Target, cytochrome c: MGKRFLISAIAVLTLSTAASAAGQYDLKDNMLKLNTYMKTMQAGFIEGDKQKALHAAEALGVESEKLLGNEEMMRNKLPKDKAHKARIASTSAHLIADNVEIIKTSMDNVRRDTAQNAYLDIQRACMRCHNLVRDW

Starting design, a 70-residue minibinder: SEDELIERAFALIDEMLDVARDELAHGDPDEARDILRQTARVLKKPAANDDYPGRVDEVREEIAEVRARI

The two are predicted to dock like this:
Amino acid sequence: MGKRFLISAIAVLTLSTAASAAGQYDLKDNMLKLNTYMKTMQAGFIEGDKQKALHAAEALGVESEKLLGNEEMMRNKLPKDKAHKARIASTSAHLIADNVEIIKTSMDNVRRDTAQNAYLDIQRACMRCHNLVRDW
Amino acid sequence: SEDELIERAFALIDEMLDVARDELAHGDPDEARDILRQTARVLKKPAANDDYPGRVDEVREEIAEVRARI
């Protein structure tokens, strides 16, 4: 018990000292998770599978808001020289949520072009936020 | 509802315009230009609805004002 507690304390300290780097790594990992929903949504559009596209869109909206929508959290995850760009991430989450609602409405009304344009705008917002953590 | 989607679009447009201005203030005109381009895309839905011509014109003027500073 006592030796295992010491090992646990060491692990906690190492996690704490890596918090800043883990913040940037978490942002990239979060973008990859959100991209899974993007791929599923695209598959829904291409396959003519309305429910697949709708479910993926709803999941993307919820998860992007949770992961990106808080400006203060994003400011803490970004490098200090990019902290002022935190509003790009939170605004991108709001833009994604808006286009998810457009997709939901457009598919209920069989307005396929409108839904496709909203999907493309979601993709653009994801790429903008993704670029916050890389040079290219 | 259609009116709720349009009000959210205007709120989002205001937010995006603020972000574009912030990017210009931080010396990033390429990012500001990209944000303004997407702002104009968000404006398309309110613009297609003929019930908001005054607000749409105001947004177009704001986009042009920010773009001119680039």

The site is a mostly helical face of the target. One stretch carries H84, the basic K85 and R87, then I88, T91, H94, L95, the acidic D98 and I102. Another contributes D121 and the basic R124 and R128. The binder meets this face with its first two helices and the loop between them.

All structures and binding effects described here are inferred by computation, and none has been measured. Each round makes one mutation in the incumbent, the best design so far.

## Round 1: I35M

Binder I35, in helix 2, only grazes target R128. What does a flexible methionine do here?

Prediction: Binding is predicted to stay about the same, so the starting design remains the incumbent. M35 packs against target R128, but binder Q38 loses its hydrogen bond to that arginine, and binder E23 moves its salt bridge there from target K85. These changes may cancel out.

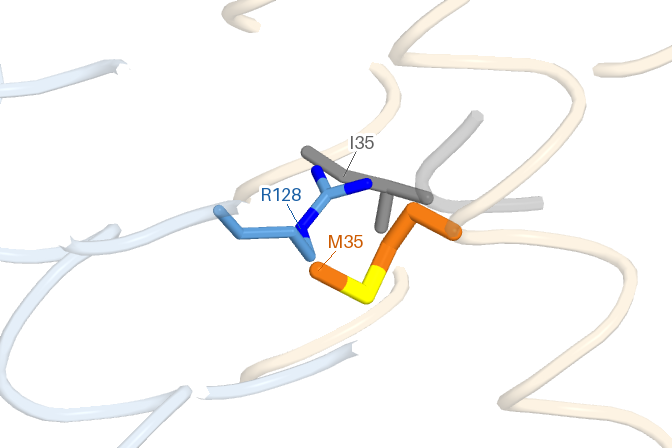
I35M beside target R128, with the old side chain in gray, the new one in orange and the target in blue. Each close-up shows one of several predicted models, with close polar atoms joined by dashes; a bond that most other predictions lack is treated as absent in the text.

## Round 2: I35L

Suppose the same isoleucine, with its faint contact to target R128, becomes its isomer leucine. Does the shape matter?

Prediction: The mutation is predicted to be harmless but no improvement, and I35 stays. L35 rests against target R128 with no changes elsewhere, suggesting that this contact alone adds little.

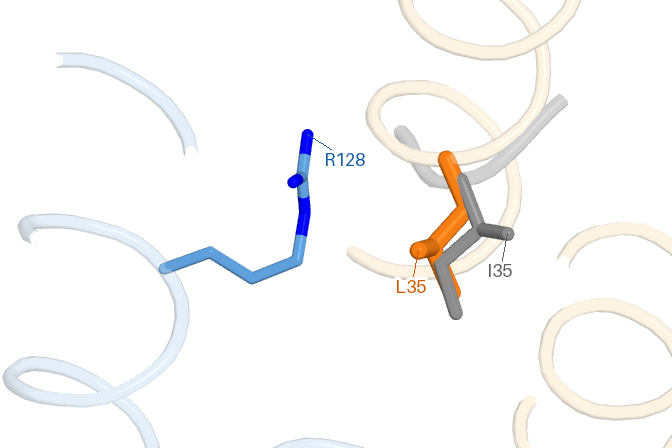
I35L beside target R128.

## Round 3: E15Q

Binder E15, in helix 1, packs against target T91 and H94 and hydrogen-bonds to both. What if its carboxylate becomes a neutral amide?

Prediction: E15Q is a poorer predicted binder and is dropped. Q15 only brushes the two target residues, and binder M16 loses its packing against target L95. Glutamine is nearly the same size, so the likely cause is that it accepts hydrogen bonds less well than a charged carboxylate.

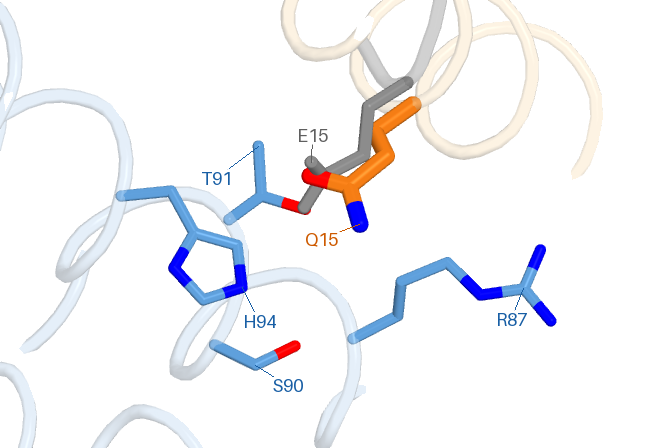
E15Q with target R87, S90, T91 and H94.

## Round 4: E15S

Serine offers a hydroxyl on a much shorter side chain. How does it fare in place of binder E15, the hydrogen-bond partner of target T91 and H94?

Prediction: This design is predicted to bind worse, and E15 stays. S15 bonds to target T91 but not H94, and binder D22 loses its salt bridge to target R87. New packing by binder M16 and V19 apparently cannot make up for the lost polar contacts.

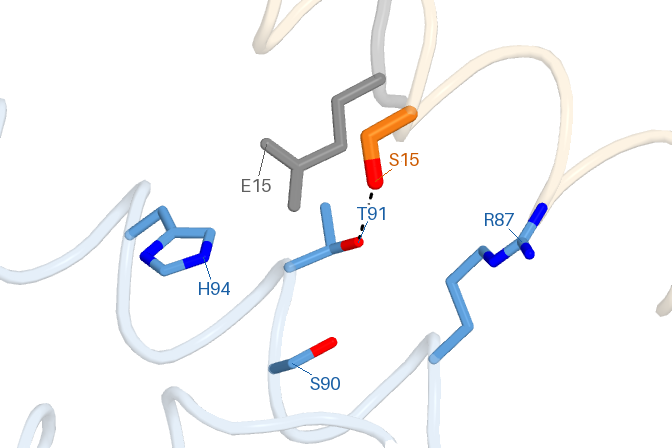
E15S with target R87, S90, T91 and H94.

## Round 5: Q38M

In helix 2, binder Q38 lies against target R124 and hydrogen-bonds to target R128. What follows from a nonpolar side chain of similar length?

Prediction: Predicted binding hardly changes, and the incumbent stands. M38 packs against target R128 without the hydrogen bond, while binder L12 loses its packing against target D98. The glutamine's amide seems dispensable.

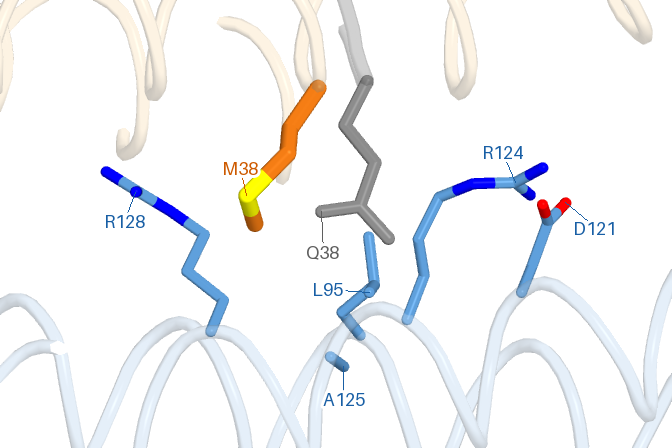
Q38M among target L95, D121, R124, A125 and R128.

## Round 6: V19S

Binder V19, in helix 1, sits against target R87 and T91. Both neighbors are polar, so how does a small polar serine compare?

Prediction: V19S is predicted to impair binding and is set aside. S19 barely reaches target R87 and I88. Binder L12 and M16 also lose some packing, and binder D34 trades its salt bridge with target R128 for a backbone hydrogen bond. Valine probably fits against the nonpolar portions of arginine and threonine, which serine covers poorly.

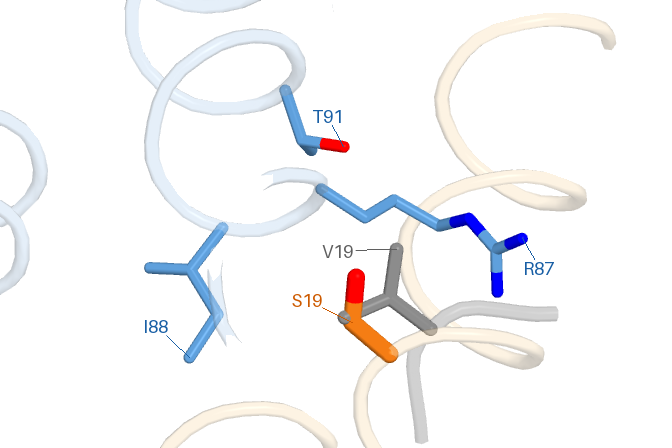
V19S with target R87, I88 and T91.

## Round 7: L5Y

Near the start of helix 1, binder L5 makes only glancing contact with target E101 and T105. What does a larger tyrosine change?

Prediction: The mutation is predicted to be neutral, so L5 remains. Y5 hydrogen-bonds to target D98 and packs against target D98 and E101. The added contacts bring no evident benefit, perhaps because those carboxylates must give up water to make them.

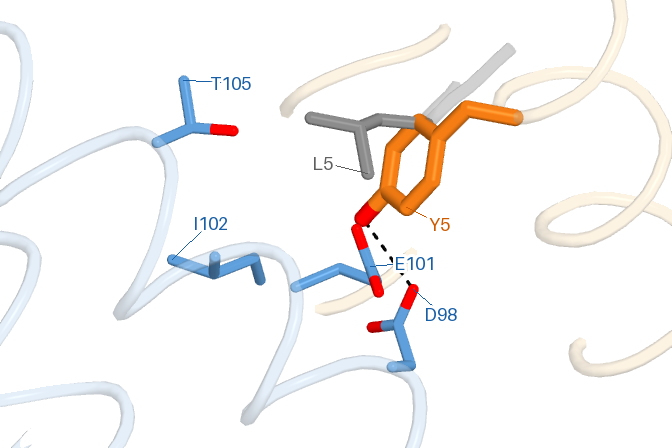
L5Y with target D98, E101, I102 and T105.

## Round 8: V42A

Binder V42, in helix 2, lightly touches target L95. What happens when it is trimmed to alanine?

Prediction: V42A is an equally good predicted binder, more or less, and the incumbent is unchanged. A42 has no lasting target contact, while binder I35 settles against target R128. The valine probably contributes little to the interface.

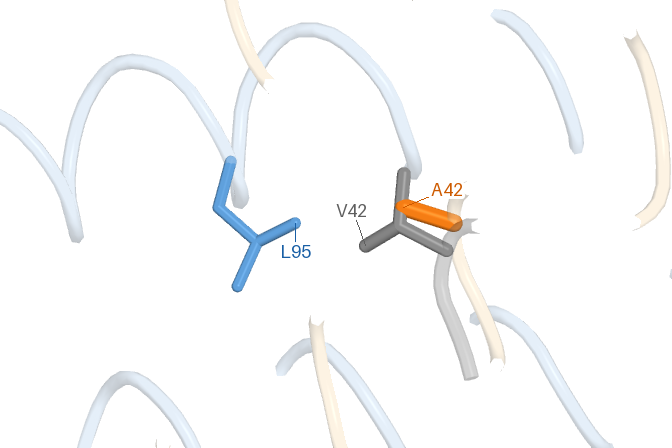
V42A near target L95.

## Round 9: M16L

Binder M16, in helix 1, packs against target L95. How does a shorter, branched leucine do in its place?

Prediction: M16L is predicted to improve binding and becomes the incumbent. L16 packs against target T91 instead, and binder I35 gains packing against target R128. Leucine has fewer rotatable bonds to immobilize and may seat the helices more snugly, although the contacts alone do not settle the cause.

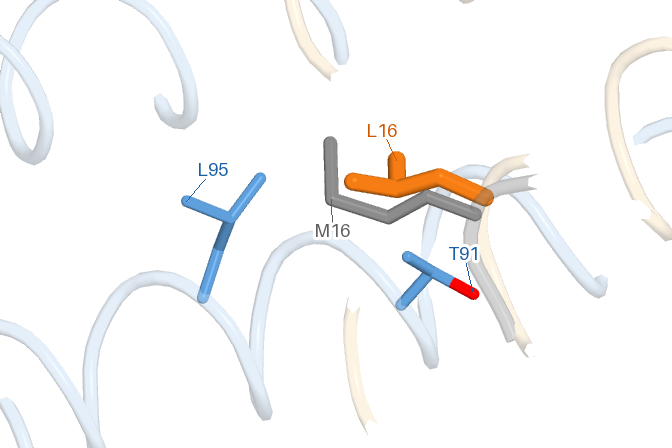
M16L with target T91 and L95.

## Round 10: E15Q with L16

With L16 now beside it, binder E15 still hydrogen-bonds to target T91 and H94 and packs against the histidine. How does glutamine fare in this setting?

Prediction: The mutation is again predicted to be harmful and is discarded. Q15 keeps only a faint touch on target T91 and H94. The same loss in two backgrounds strengthens the inference that these hydrogen bonds depend on the carboxylate.

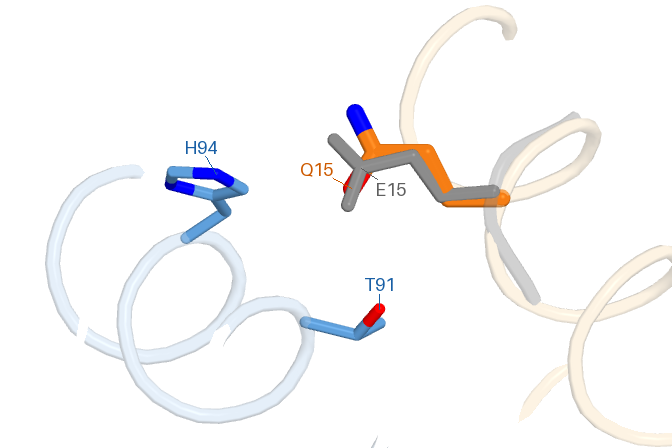
E15Q with target T91 and H94.

## Round 11: R41Y

Binder R41, in helix 2, lies against target R124, with its positive charge near those of target R124 and R128. What is the effect of an uncharged tyrosine?

Prediction: R41Y is a far poorer predicted binder, so R41 stays. The binder can no longer be placed reliably on the target, leaving no new contacts to interpret. R41 forms a salt bridge with target D121 in the starting design, so attraction to that acid may outweigh the nearby repulsion. The rigid ring may also fit badly.

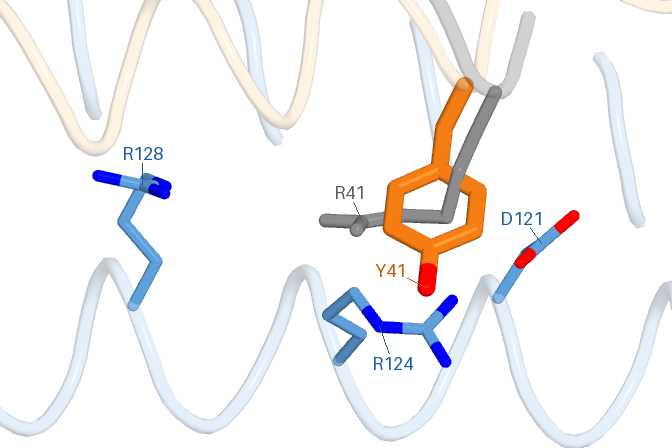
R41Y with target D121, R124 and R128.

## Round 12: Q38G

In the incumbent, binder Q38 rests against target L95. What if glycine removes this helix 2 side chain altogether?

Prediction: Q38G is predicted to diminish binding and is not kept. G38 makes no steady contact with the target. Since methionine is tolerated in round 5, the position probably needs bulk more than polarity, and glycine may also loosen the helix.

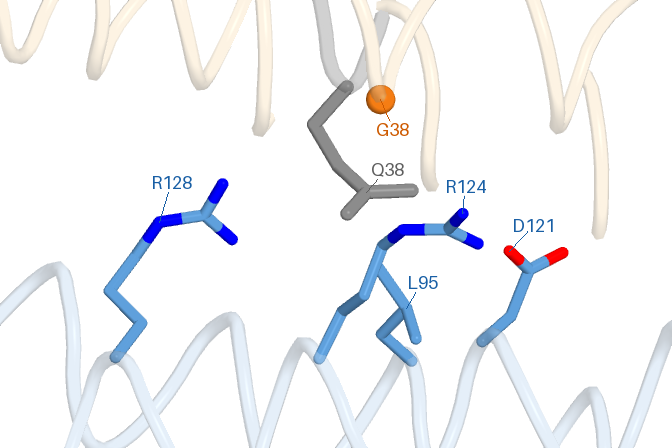
Q38G among target L95, D121, R124 and R128.

## Round 13: H26Y

At the end of helix 1, binder H26 packs against target H84. Does exchanging one aromatic ring for another make a difference?

Prediction: The exchange is predicted to be harmless, without displacing the incumbent. Y26 keeps the packing and adds a hydrogen bond to target H84, while binder E23 gains contact with target I88. Either ring seems to serve, with little return from the extra contacts.

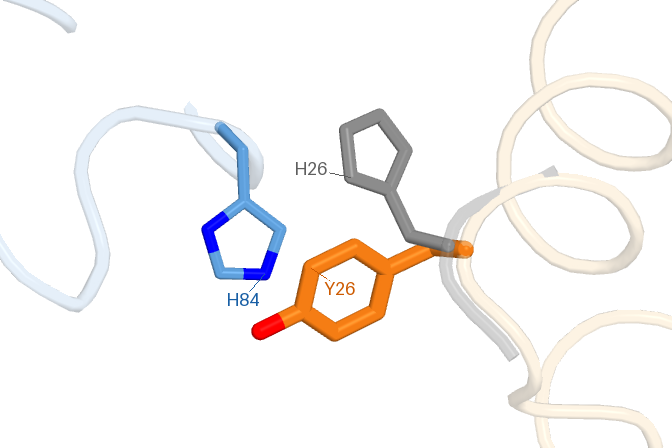
H26Y beside target H84.

## Round 14: E23D

Binder E23, in helix 1, forms a salt bridge with target K85. What happens when the same charge sits on a side chain one carbon shorter?

Prediction: E23D is predicted to bind about as well, and E23 is retained. The binder shifts, and D23 pairs with target R128. Helix 1 gains packing against target T91 and L95 but loses some against H94 and R87, and binder R8 loses its salt bridge to target D98. One arrangement appears to be traded for a comparable one.

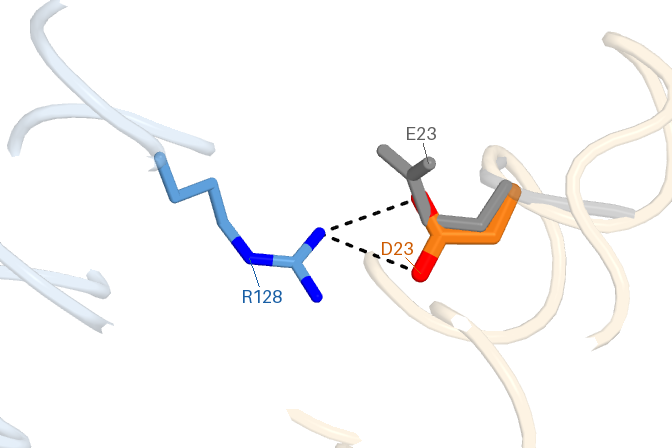
E23D near target R128, with the old binder superimposed on the new pose.

## Round 15: K45Y

Binder K45, in helix 2, only skims target I102 in the incumbent. What does tyrosine do here?

Prediction: K45Y is a better predicted binder and joins M16L in the incumbent. Y45 packs against target I102 and T114, and binder E31 gains a salt bridge to target K85. A broad ring probably covers the isoleucine and the threonine's methyl group better than a flexible, charged lysine.

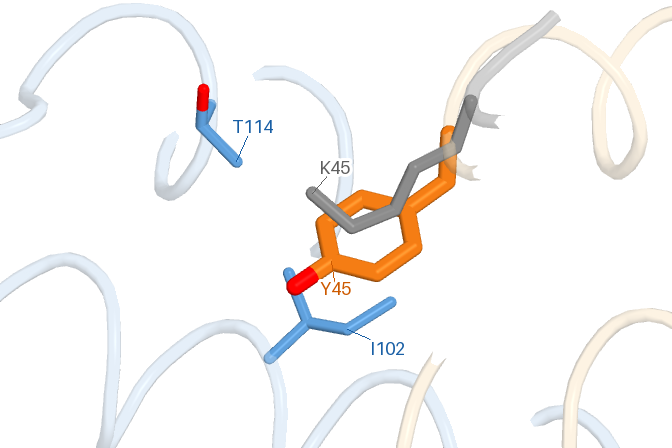
K45Y with target I102 and T114.

## Round 16: H26E

Binder H26 still lies against target H84, next in sequence to the basic K85. How does a negatively charged glutamate compare?

Prediction: H26E is predicted to bind worse and is dropped. E26 still packs against target H84, but binder E31 switches its salt bridge from target K85 to R128. Given that tyrosine is tolerated, the missing ring may be responsible, as may another acid near binder E23 and D28.

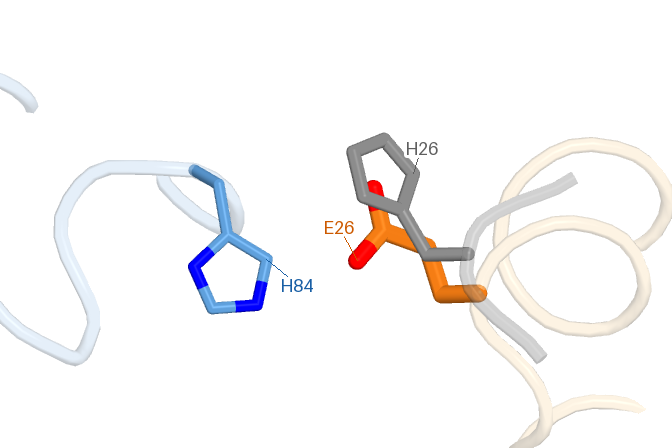
H26E beside target H84.

## Round 17: K44R

Binder K44, in helix 2, has no persistent contact with the target. Does it matter if arginine carries the positive charge instead?

Prediction: K44R is predicted to boost binding and is carried forward with M16L and K45Y. R44 packs against target N117 and forms a salt bridge with target D121, despite the like charge of target R124 nearby. Binder R41 gains packing against that aspartate, and binder E23 adds contacts with target H84 and K85. Arginine's longer reach and broad charged group probably make the difference.

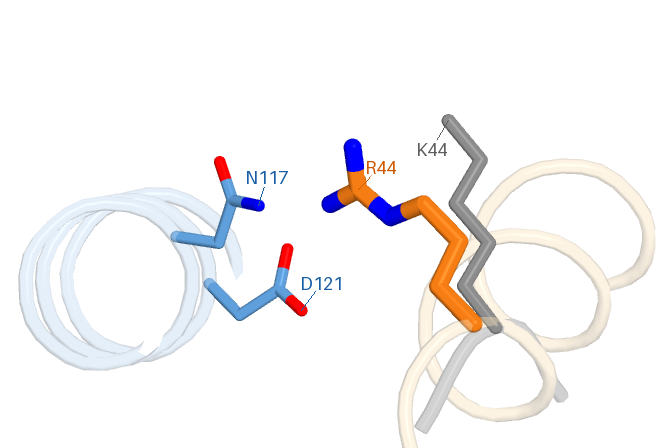
K44R with target N117 and D121.

## Round 18: D28Q

From the loop between the helices, binder D28 forms a salt bridge with target K85. What comes of a longer, neutral glutamine?

Prediction: The mutation is predicted to impair binding, so D28 stays. Q28 scarcely touches target K85. Binder E23 loses its hydrogen bond to target H84 and its packing against K85, and binder E31 comes away from target I88. The loop's charge pair likely steadies this whole cluster.

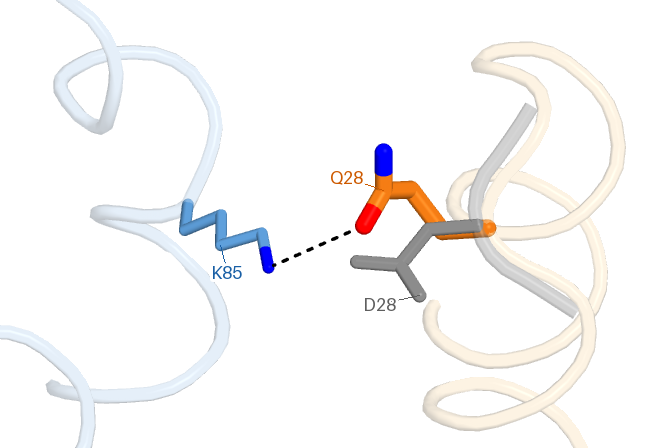
D28Q beside target K85.

## Round 19: H26A

Alanine favors helices and has only a methyl side chain. What happens when it replaces binder H26, which rests against target H84?

Prediction: H26A is predicted to bind far worse, and the incumbent holds. A26 has no stable target contact, binder E23 loses its hydrogen bond to target H84 and its packing against K85, and binder E31 loses its salt bridge to that lysine. Taken together, the variants suggest that reaching target H84 supports this end of the interface, and that a ring does it best.

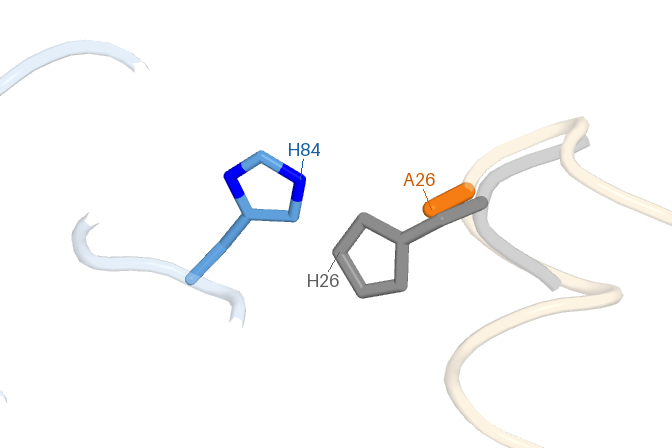
H26A beside target H84.

## What the target wants

The best design overall carries M16L, K44R and K45Y. It is a far better predicted binder than the starting design, and its interface is modelled with confidence.

Final design: SEDELIERAFALIDELLDVARDELAHGDPDEARDILRQTARVLRYPAANDDYPGRVDEVREEIAEVRARI

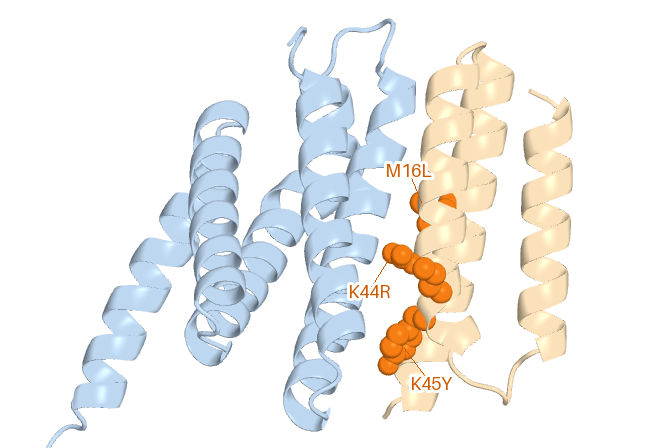
The final complex, with the target in pale blue, the binder in pale orange and the side chains from M16L, K44R and K45Y as orange spheres.

Along binder helix 1, the predictions favor glutamate at 15 to hydrogen-bond with target T91 and H94, leucine at 16 against target T91, and nonpolar valine at 19 against target R87. Toward the loop, they favor a ring at binder position 26 against target H84, and an acid at 28 that joins binder E23 and E31 around target K85.

Along binder helix 2, they favor a sizeable side chain such as glutamine or methionine at 38, arginines at 41 and 44 facing target D121, and tyrosine at 45 over target I102 and T114. Binder positions 5, 23, 35 and 42 accept the substitutions tried with little predicted effect, even where contacts are added.

The changes to avoid, by these predictions, are removing the charge from binder E15 or D28, cutting V19, H26 or Q38 down to a very small residue, putting glutamate at 26, and replacing R41 with tyrosine. H26A and R41Y carry the largest predicted penalties.